# Nanobody design against small ribosomal subunit protein uS10

Target, uS10: MSGYKDTGKPAPEAQTIHRIRITLTSRNVKSLEKVCFDLVKGAKEKSLKVKGPVRMPTKTLRITTRKTPCGEVRIHKRVIDLHSPSEVVKDITSVSLEPGVEAEVTVADS

Starting binder, a nanobody (VHH): QVQLVESGGGLVQVGGSLRLSCVVSGSDFSKADIGWYRQAPGKRREMVADIWSNGTEVYAGSVKGRFTISRDNAKKTSYLQMNNVKPEDTGVYYCRLERGGAYWGQGTQVTVSS

Computed backbone of the complex, before any changes:
Amino acid sequence: MSGYKDTGKPAPEAQTIHRIRITLTSRNVKSLEKVCFDLVKGAKEKSLKVKGPVRMPTKTLRITTRKTPCGEVRIHKRVIDLHSPSEVVKDITSVSLEPGVEAEVTVADS
Amino acid sequence: QVQLVESGGGLVQVGGSLRLSCVVSGSDFSKADIGWYRQAPGKRREMVADIWSNGTEVYAGSVKGRFTISRDNAKKTSYLQMNNVKPEDTGVYYCRLERGGAYWGQGTQVTVSS
């Protein structure tokens, strides 16, 4: 058998368009809005179909600790919907996220 | 040489919980993406969850809200917490590491029984 053996190479699936939801949360609304802006901007520069950001109800966490008299933390939440290959979303998020902003990605069937 | 070892698979009742672990050696784990895939007999291997080196969690829609992926960079380990399991979750679960290439574990069987 001449030539090299090409086993273990993943099938090219990066071109499949998925419905992708990016959920962003942060204690810092200013950072959250900047990240949302940068993500939408990056998605539009890549000619992706983008919806959002959509504001979600703010979550209040009660923190009852041994040292804190009363701790309430508001967690702000935004959702951005895209139609994109997952690799493109990874690229956009890798350059847009700031410390203090958490991202979660959900990939739906197309 | 990169090696991935899955563990924690087994038999679980519908609605139950199971936690899978994947221990990685021979790679800079903290800079890699790590994920979980599953394959039922006669079906394609599908992504279940992925966690990127920046901490972003990625879920298939079919498992969102039921499964949680995490990573512990100090132990070079990824965890998949499976809650409220369904018969459709039955299959072989594979750990996948992405760092300049894809590396796979041997898989661990999960069987959901009613």

The site includes a target strand, A103 to V107, and a neighboring, largely helical stretch from S86 to L97. At the start, binder E57, Y59 and G61 form backbone hydrogen bonds with the strand. Binder W52 rests against target V89 and K90, and binder D33 forms a salt bridge with that lysine.

All structures and binding outcomes here come from computation, not experiment. Numbering is sequential along each chain and follows no antibody scheme. Each step starts from the best design so far, called the reference, and is compared with it.

## CDR3 and the initial contacts of CDR1 and CDR2

Step 1 makes A102->D in CDR3, and predicted affinity is lower. Neither the alanine nor the aspartate holds a steady contact with the target, and binder E98 gains a salt bridge with target K90. The contacts do not explain the decline. The starting design remains the reference.

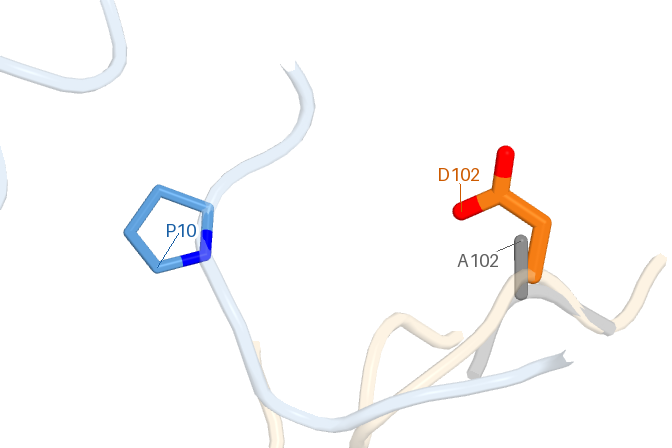
A102->D, with the old side chain in gray, the new one in orange and target P10 in blue. In every panel, a dashed line is a polar contact in that particular model; the description keeps to bonds found in a majority of the models.

Step 2 pairs D33->A in CDR1 with Y59->Q in CDR2 and is strongly disfavored by the calculation. The variant cannot be placed reliably on the target. Alanine cannot keep the salt bridge to target K90, and glutamine lacks the ring that lies against target E104. Either loss could matter, and both changes are dropped.

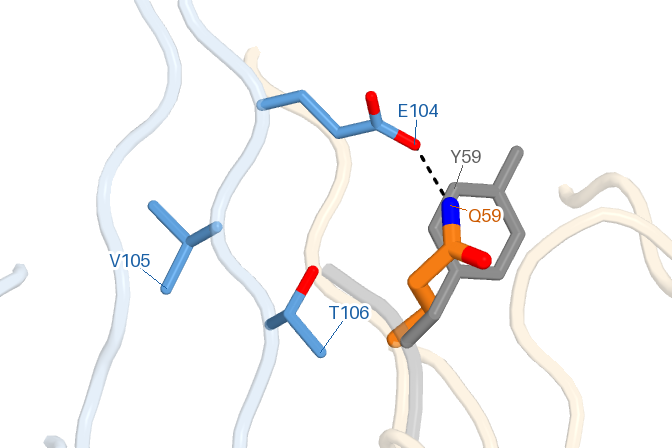
Y59->Q beside target E104, V105 and T106.

Step 3, N54->F with Y59->G, is predicted to weaken binding greatly and is not kept. In the reference, N54 only grazes target T93, S94 and L97, while Y59 bonds through its backbone to target V105 and V107. No dependable model of the new complex emerges. Glycine may loosen the strand pairing, but its effect cannot be separated from that of the phenylalanine.

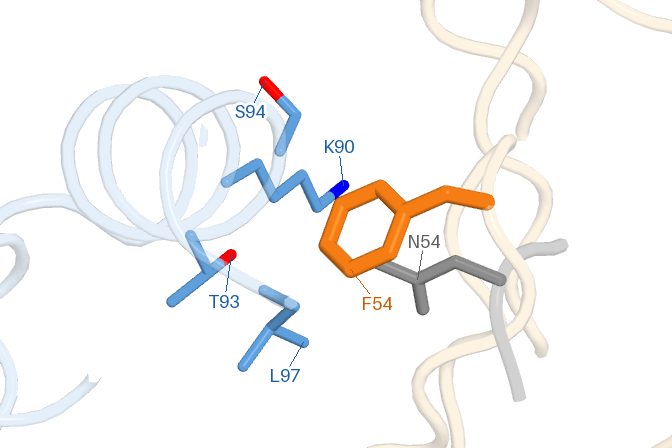
N54->F near target K90, T93, S94 and L97.

Step 4 makes T56->V, which is expected to enhance affinity. Threonine sits against target A103; valine, in a shifted pose, lightly brushes target L97, A103 and V105. The change replaces a hydroxyl with a methyl at nearly the same size, which plausibly suits these nonpolar neighbors. This design becomes the reference.

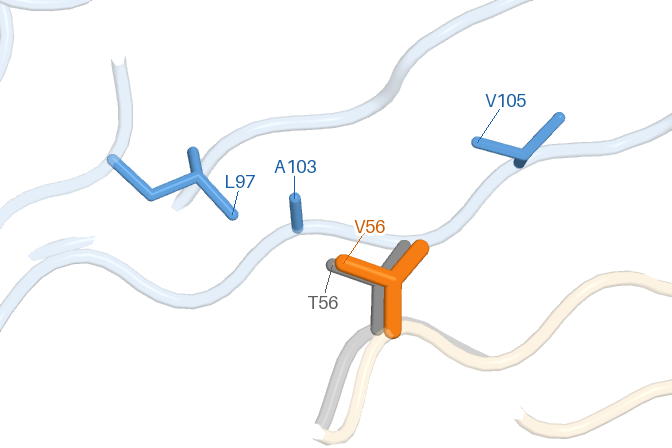
T56->V among target L97, A103 and V105.

## CDR2 along the target strand

Step 5 combines D33->P, E57->R and Y59->F and is favored by the calculation. Arginine removes a negative charge from beside target E104 while preserving the backbone bond to target V105, and phenylalanine keeps the tyrosine's contacts. Proline gives up the salt bridge to target K90. As the binder repositions, its N54 gains a hydrogen bond to target T93 and its K64 loses a salt bridge to target E104. Relief of charge repulsion is a reasonable explanation, though no change is isolated. All three enter the reference.

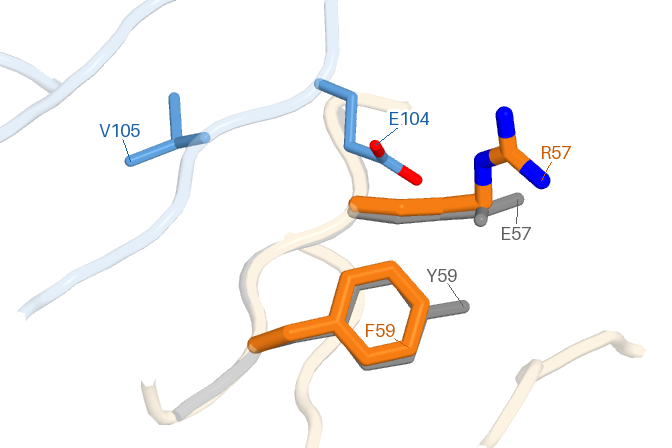
Y59->F and E57->R beside target E104 and V105.

With W52->D and R57->E in step 6, predicted affinity is much lower, so the reference stands. The variant finds no convincing position on the target. Aspartate removes the broad ring that covers target V89 and K90, and glutamate returns a negative charge to the neighborhood of target E104. Lost packing and renewed repulsion may both contribute.

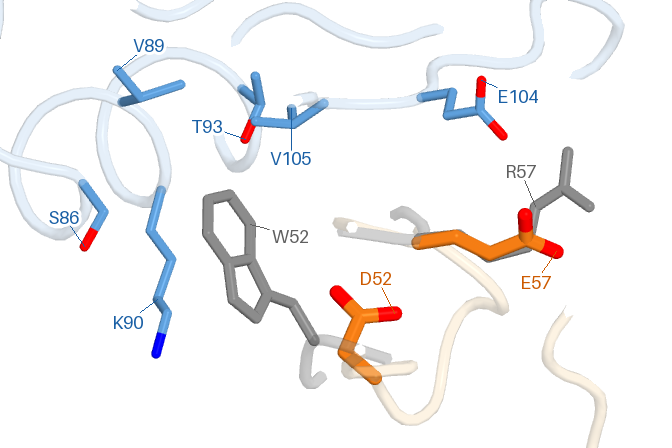
W52->D and R57->E, laid onto the earlier design's pose, with target S86, V89, K90, T93, E104 and V105.

Step 7 brings N54->T, V56->L and F59->T, together expected to reduce affinity sharply. They alter the residue bonded to target T93, enlarge the one now nestled against target A103 and V105, and remove the ring beside target E104. The new geometry is too uncertain to show which matters most, and none is retained.

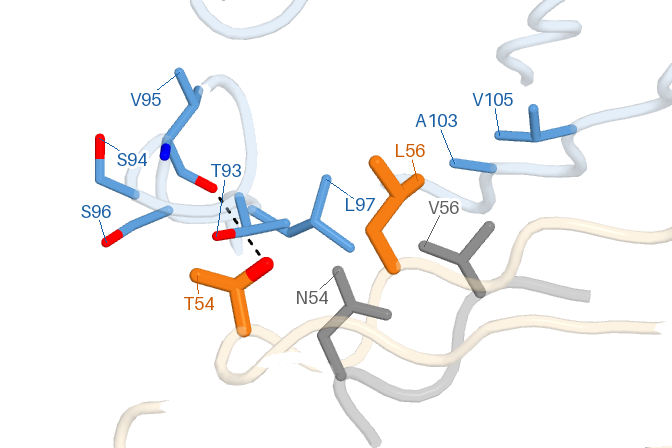
V56->L and N54->T with target T93 through L97, A103 and V105.

In step 8, V58->I and F59->Y are strongly disfavored by the calculation and are discarded. Both positions keep their contacts with the target strand. The pose moves, however, and binder N54 loses its hydrogen bond to target T93 while binder V56 parts from target V105. The extra methyl or the extra hydroxyl may nudge CDR2 out of its fit.

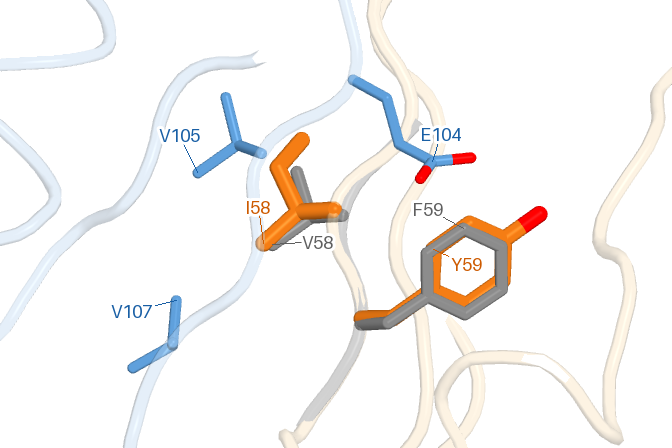
F59->Y and V58->I against target E104, V105 and V107.

Step 9 makes V58->D alone and is predicted to weaken binding severely. Valine lies against target V105, whereas the aspartate variant has no reliable placement. A carboxylate is costly to shield from water beside a nonpolar side chain, which probably accounts for the result. V58 stays.

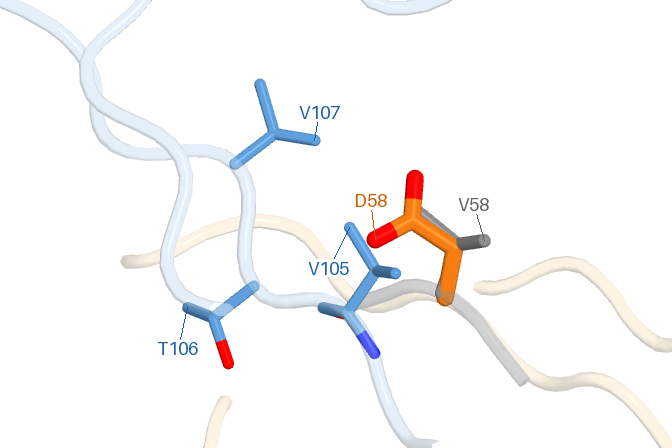
V58->D, laid onto the earlier design's pose, with target V105, T106 and V107.

## CDR2 between the helix and the strand

Step 10 introduces S53->F and N54->K, and predicted affinity is higher. Where serine has no lasting contact, phenylalanine lies against target K90 and S94. Lysine trades the hydrogen bond to target T93 for bonds to the backbone of target S94 and L97, and rests along both residues. Its amine may suit the carbonyls typically exposed at a helix end.

The pose also adjusts: binder W52 reaches target S86, binder V56 exchanges target V105 for L97, and binder R57 adds a backbone bond to target A103. The gain belongs to the pair, which joins the reference.

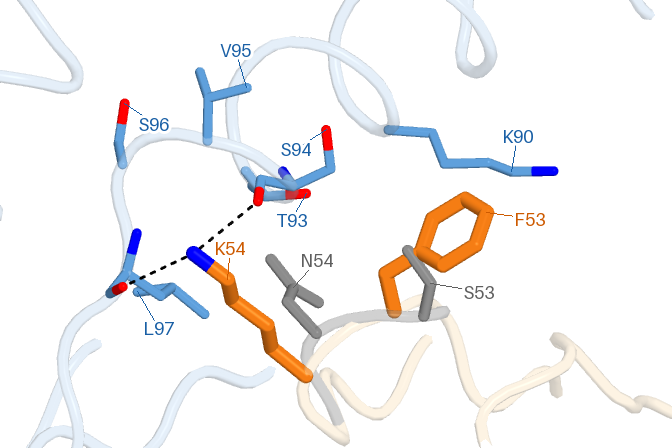
N54->K and S53->F, with the old binder laid onto the new pose, beside target K90 and T93 through L97.

Step 11, comprising K54->N, V58->E and F59->Y, is expected to reduce affinity greatly. The complex cannot be modelled with confidence. Asparagine lacks the lysine's reach toward target S94 and L97, and glutamate brings an acid toward target V105, echoing step 9. Both are plausible causes, with the tyrosine's share unknown. The reference holds.

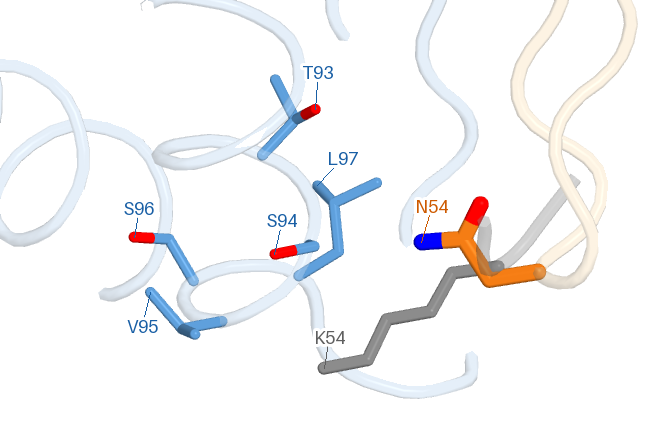
K54->N, laid onto the earlier design's pose, with target T93 through L97.

For V58->T with F59->Y in step 12, predicted affinity is far lower, and neither is kept. Threonine still meets target V105 and also touches target K90, while tyrosine preserves the contacts of F59. Binder D50 gains a salt bridge to target K90, but binder W52 loses target S86, V89 and V105. The new charge pair apparently fails to repay the disturbed tryptophan packing.

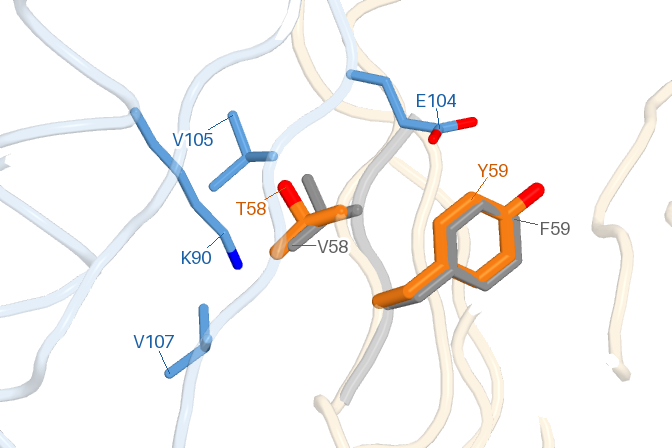
F59->Y and V58->T with target K90, E104, V105 and V107.

Step 13 makes F53->H and G55->L, leaving predicted affinity about the same. Histidine keeps the contact with target S94 but not K90. Leucine skims target A103, where glycine has no steady contact, and binder V56 loses target L97. These differences may be minor or may cancel, and the reference is unchanged.

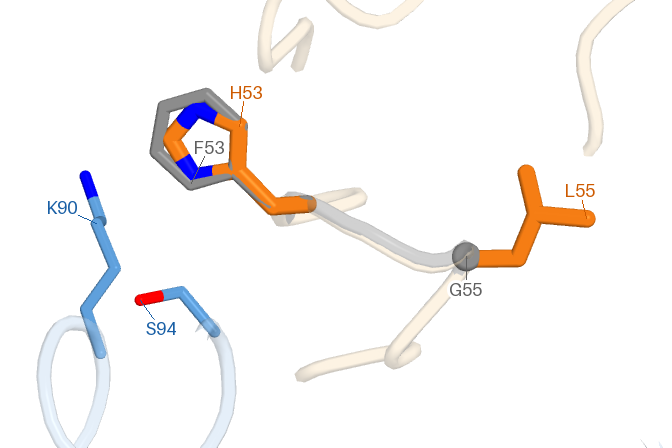
F53->H and G55->L with target K90 and S94.

Step 14 joins V56->Y to R57->Q and is predicted to weaken binding substantially. Tyrosine extends beyond target L97 and A103 to L39, T93 and V105, and hydrogen bonds to the backbone of target V95. Glutamine loses the backbone bond to target A103. Binder W52 exchanges target S86 and V105 for T93, binder K54 gains a bond to target S96, and binder F53 leaves target K90. Despite the added contacts, the bulky ring may displace its neighbors, or the lost positive charge may matter. Both changes are set aside.

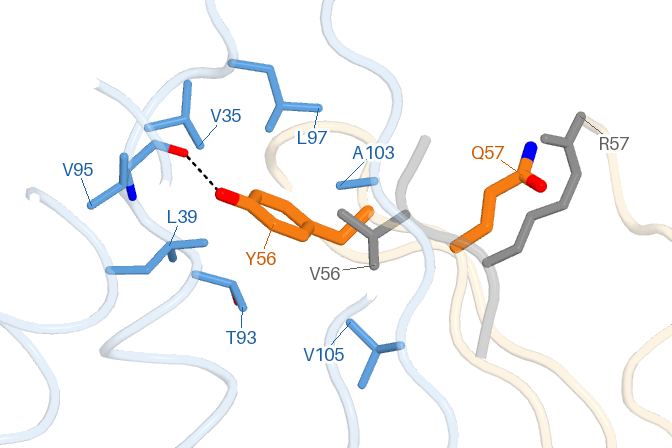
V56->Y and R57->Q with target V35, L39, T93, V95, L97, A103 and V105.

## CDR3 and the target's N-terminal segment

Step 15 makes Y103->R in the binder, and the calculation shows no clear preference. Tyrosine leans on target Y4 and K5, whereas arginine finds no stable partner. The pose shifts and binder K64 gains a hydrogen bond to target T106. The reference keeps its tyrosine.

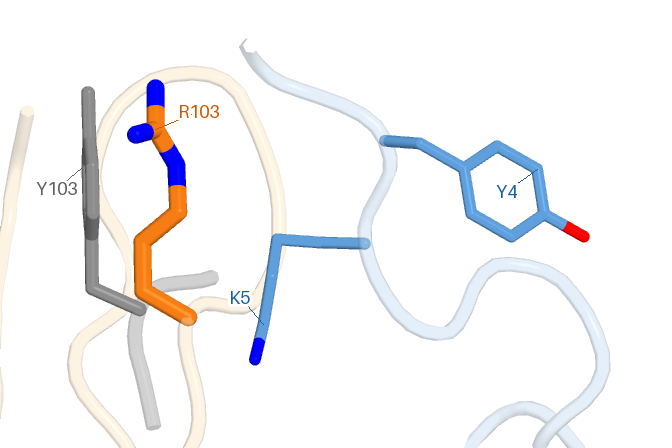
Binder Y103->R near target Y4 and K5.

In step 16, binder Y103->A leaves predicted affinity essentially unchanged. The contacts with target Y4 and K5 disappear again, this time with nothing gained elsewhere, suggesting that the ring contributes little. The change is not carried forward.

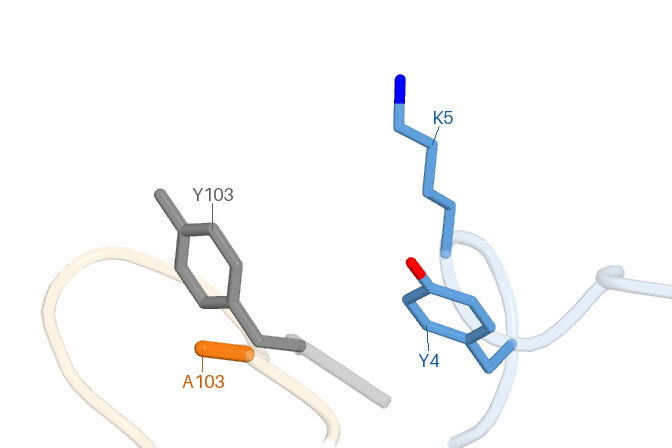
Binder Y103->A near target Y4 and K5.

## Aromatic side chains across the interface

Step 17 couples F59->R with Y103->P and is disfavored by the calculation. Arginine keeps the backbone bonds to target V105 and V107 and forms a salt bridge with target E104, while proline loses target Y4 and K5. In the altered pose, binder F53 leaves target K90, binder V56 leaves target L97, and binder R57 loses its bond to target A103. The salt bridge seems insufficient to offset these losses, which either change could cause. The reference stays.

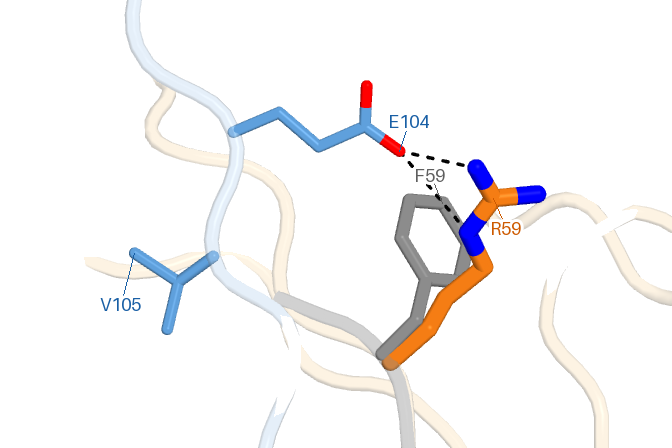
F59->R beside target E104 and V105.

Step 18 makes W52->Y, which is expected to reduce affinity by a wide margin. Tryptophan spans target S86, V89, K90 and V105, but tyrosine retains only K90. Binder F53 also comes away from target K90 and S94, and binder K54 no longer rests against target S94. The smaller ring appears unable to bridge helix and strand or to seat the adjacent loop. W52 is retained.

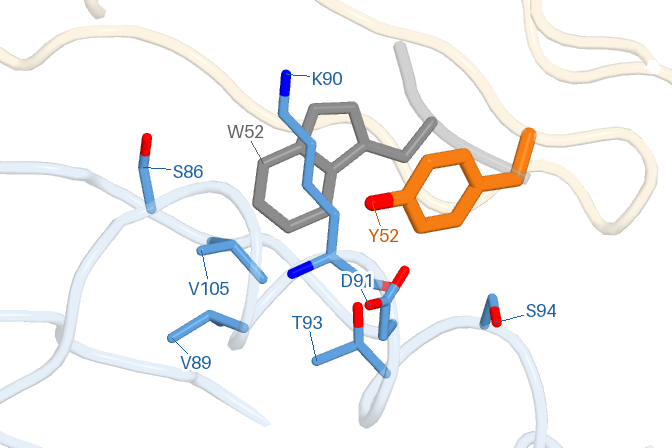
W52->Y with target S86, V89, K90, D91, T93, S94 and V105.

## The whole interface

The best design overall is the reference from step 10: QVQLVESGGGLVQVGGSLRLSCVVSGSDFSKAPIGWYRQAPGKRREMVADIWFKGVRVFAGSVKGRFTISRDNAKKTSYLQMNNVKPEDTGVYYCRLERGGAYWGQGTQVTVSS

It carries D33->P, S53->F, N54->K, T56->V, E57->R and Y59->F, and its predicted affinity is much higher than that of the start. In its confidently modelled interface, CDR2 engages both helix and strand. Binder E98 forms a salt bridge with target K90, and several binder residues between G100 and Q106 meet the target's N-terminal segment.

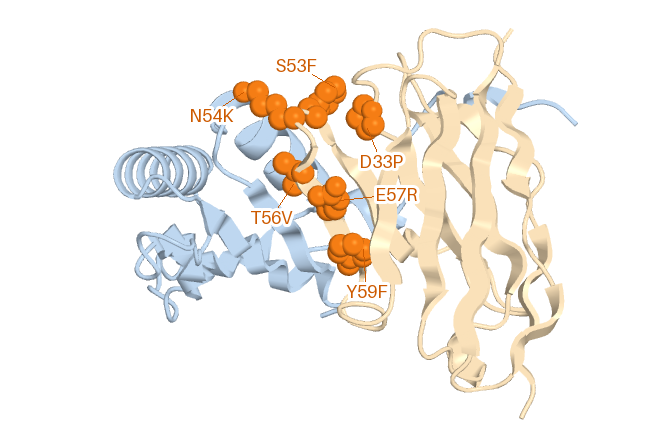
The final complex, with the target in pale blue, the binder in pale orange and side chains that differ from the start as orange spheres.

The predictions favor a binder that pairs its backbone at 57, 59 and 61 with the target strand and fits closely between strand and helix. The clearest preferences, each from a single change, are tryptophan over tyrosine at binder position 52, valine over threonine at 56 and valine over aspartate at 58. Grouped changes support an aromatic ring at 53, lysine at 54 near the helix end, and arginine at 57 with phenylalanine at 59 near target E104. The salt bridge from binder D33 and the ring of binder Y103 appear dispensable.

The predictions argue against smaller residues at binder position 52 and acids at 58. With less certainty, they also disfavor an acid at 57, added bulk at 56 and loss of the ring at 59. Even isoleucine and threonine at 58 fare poorly, although both come with F59->Y. Throughout, the calculation favors preserving the fit of CDR2 over adding a salt bridge or a larger side chain at its expense.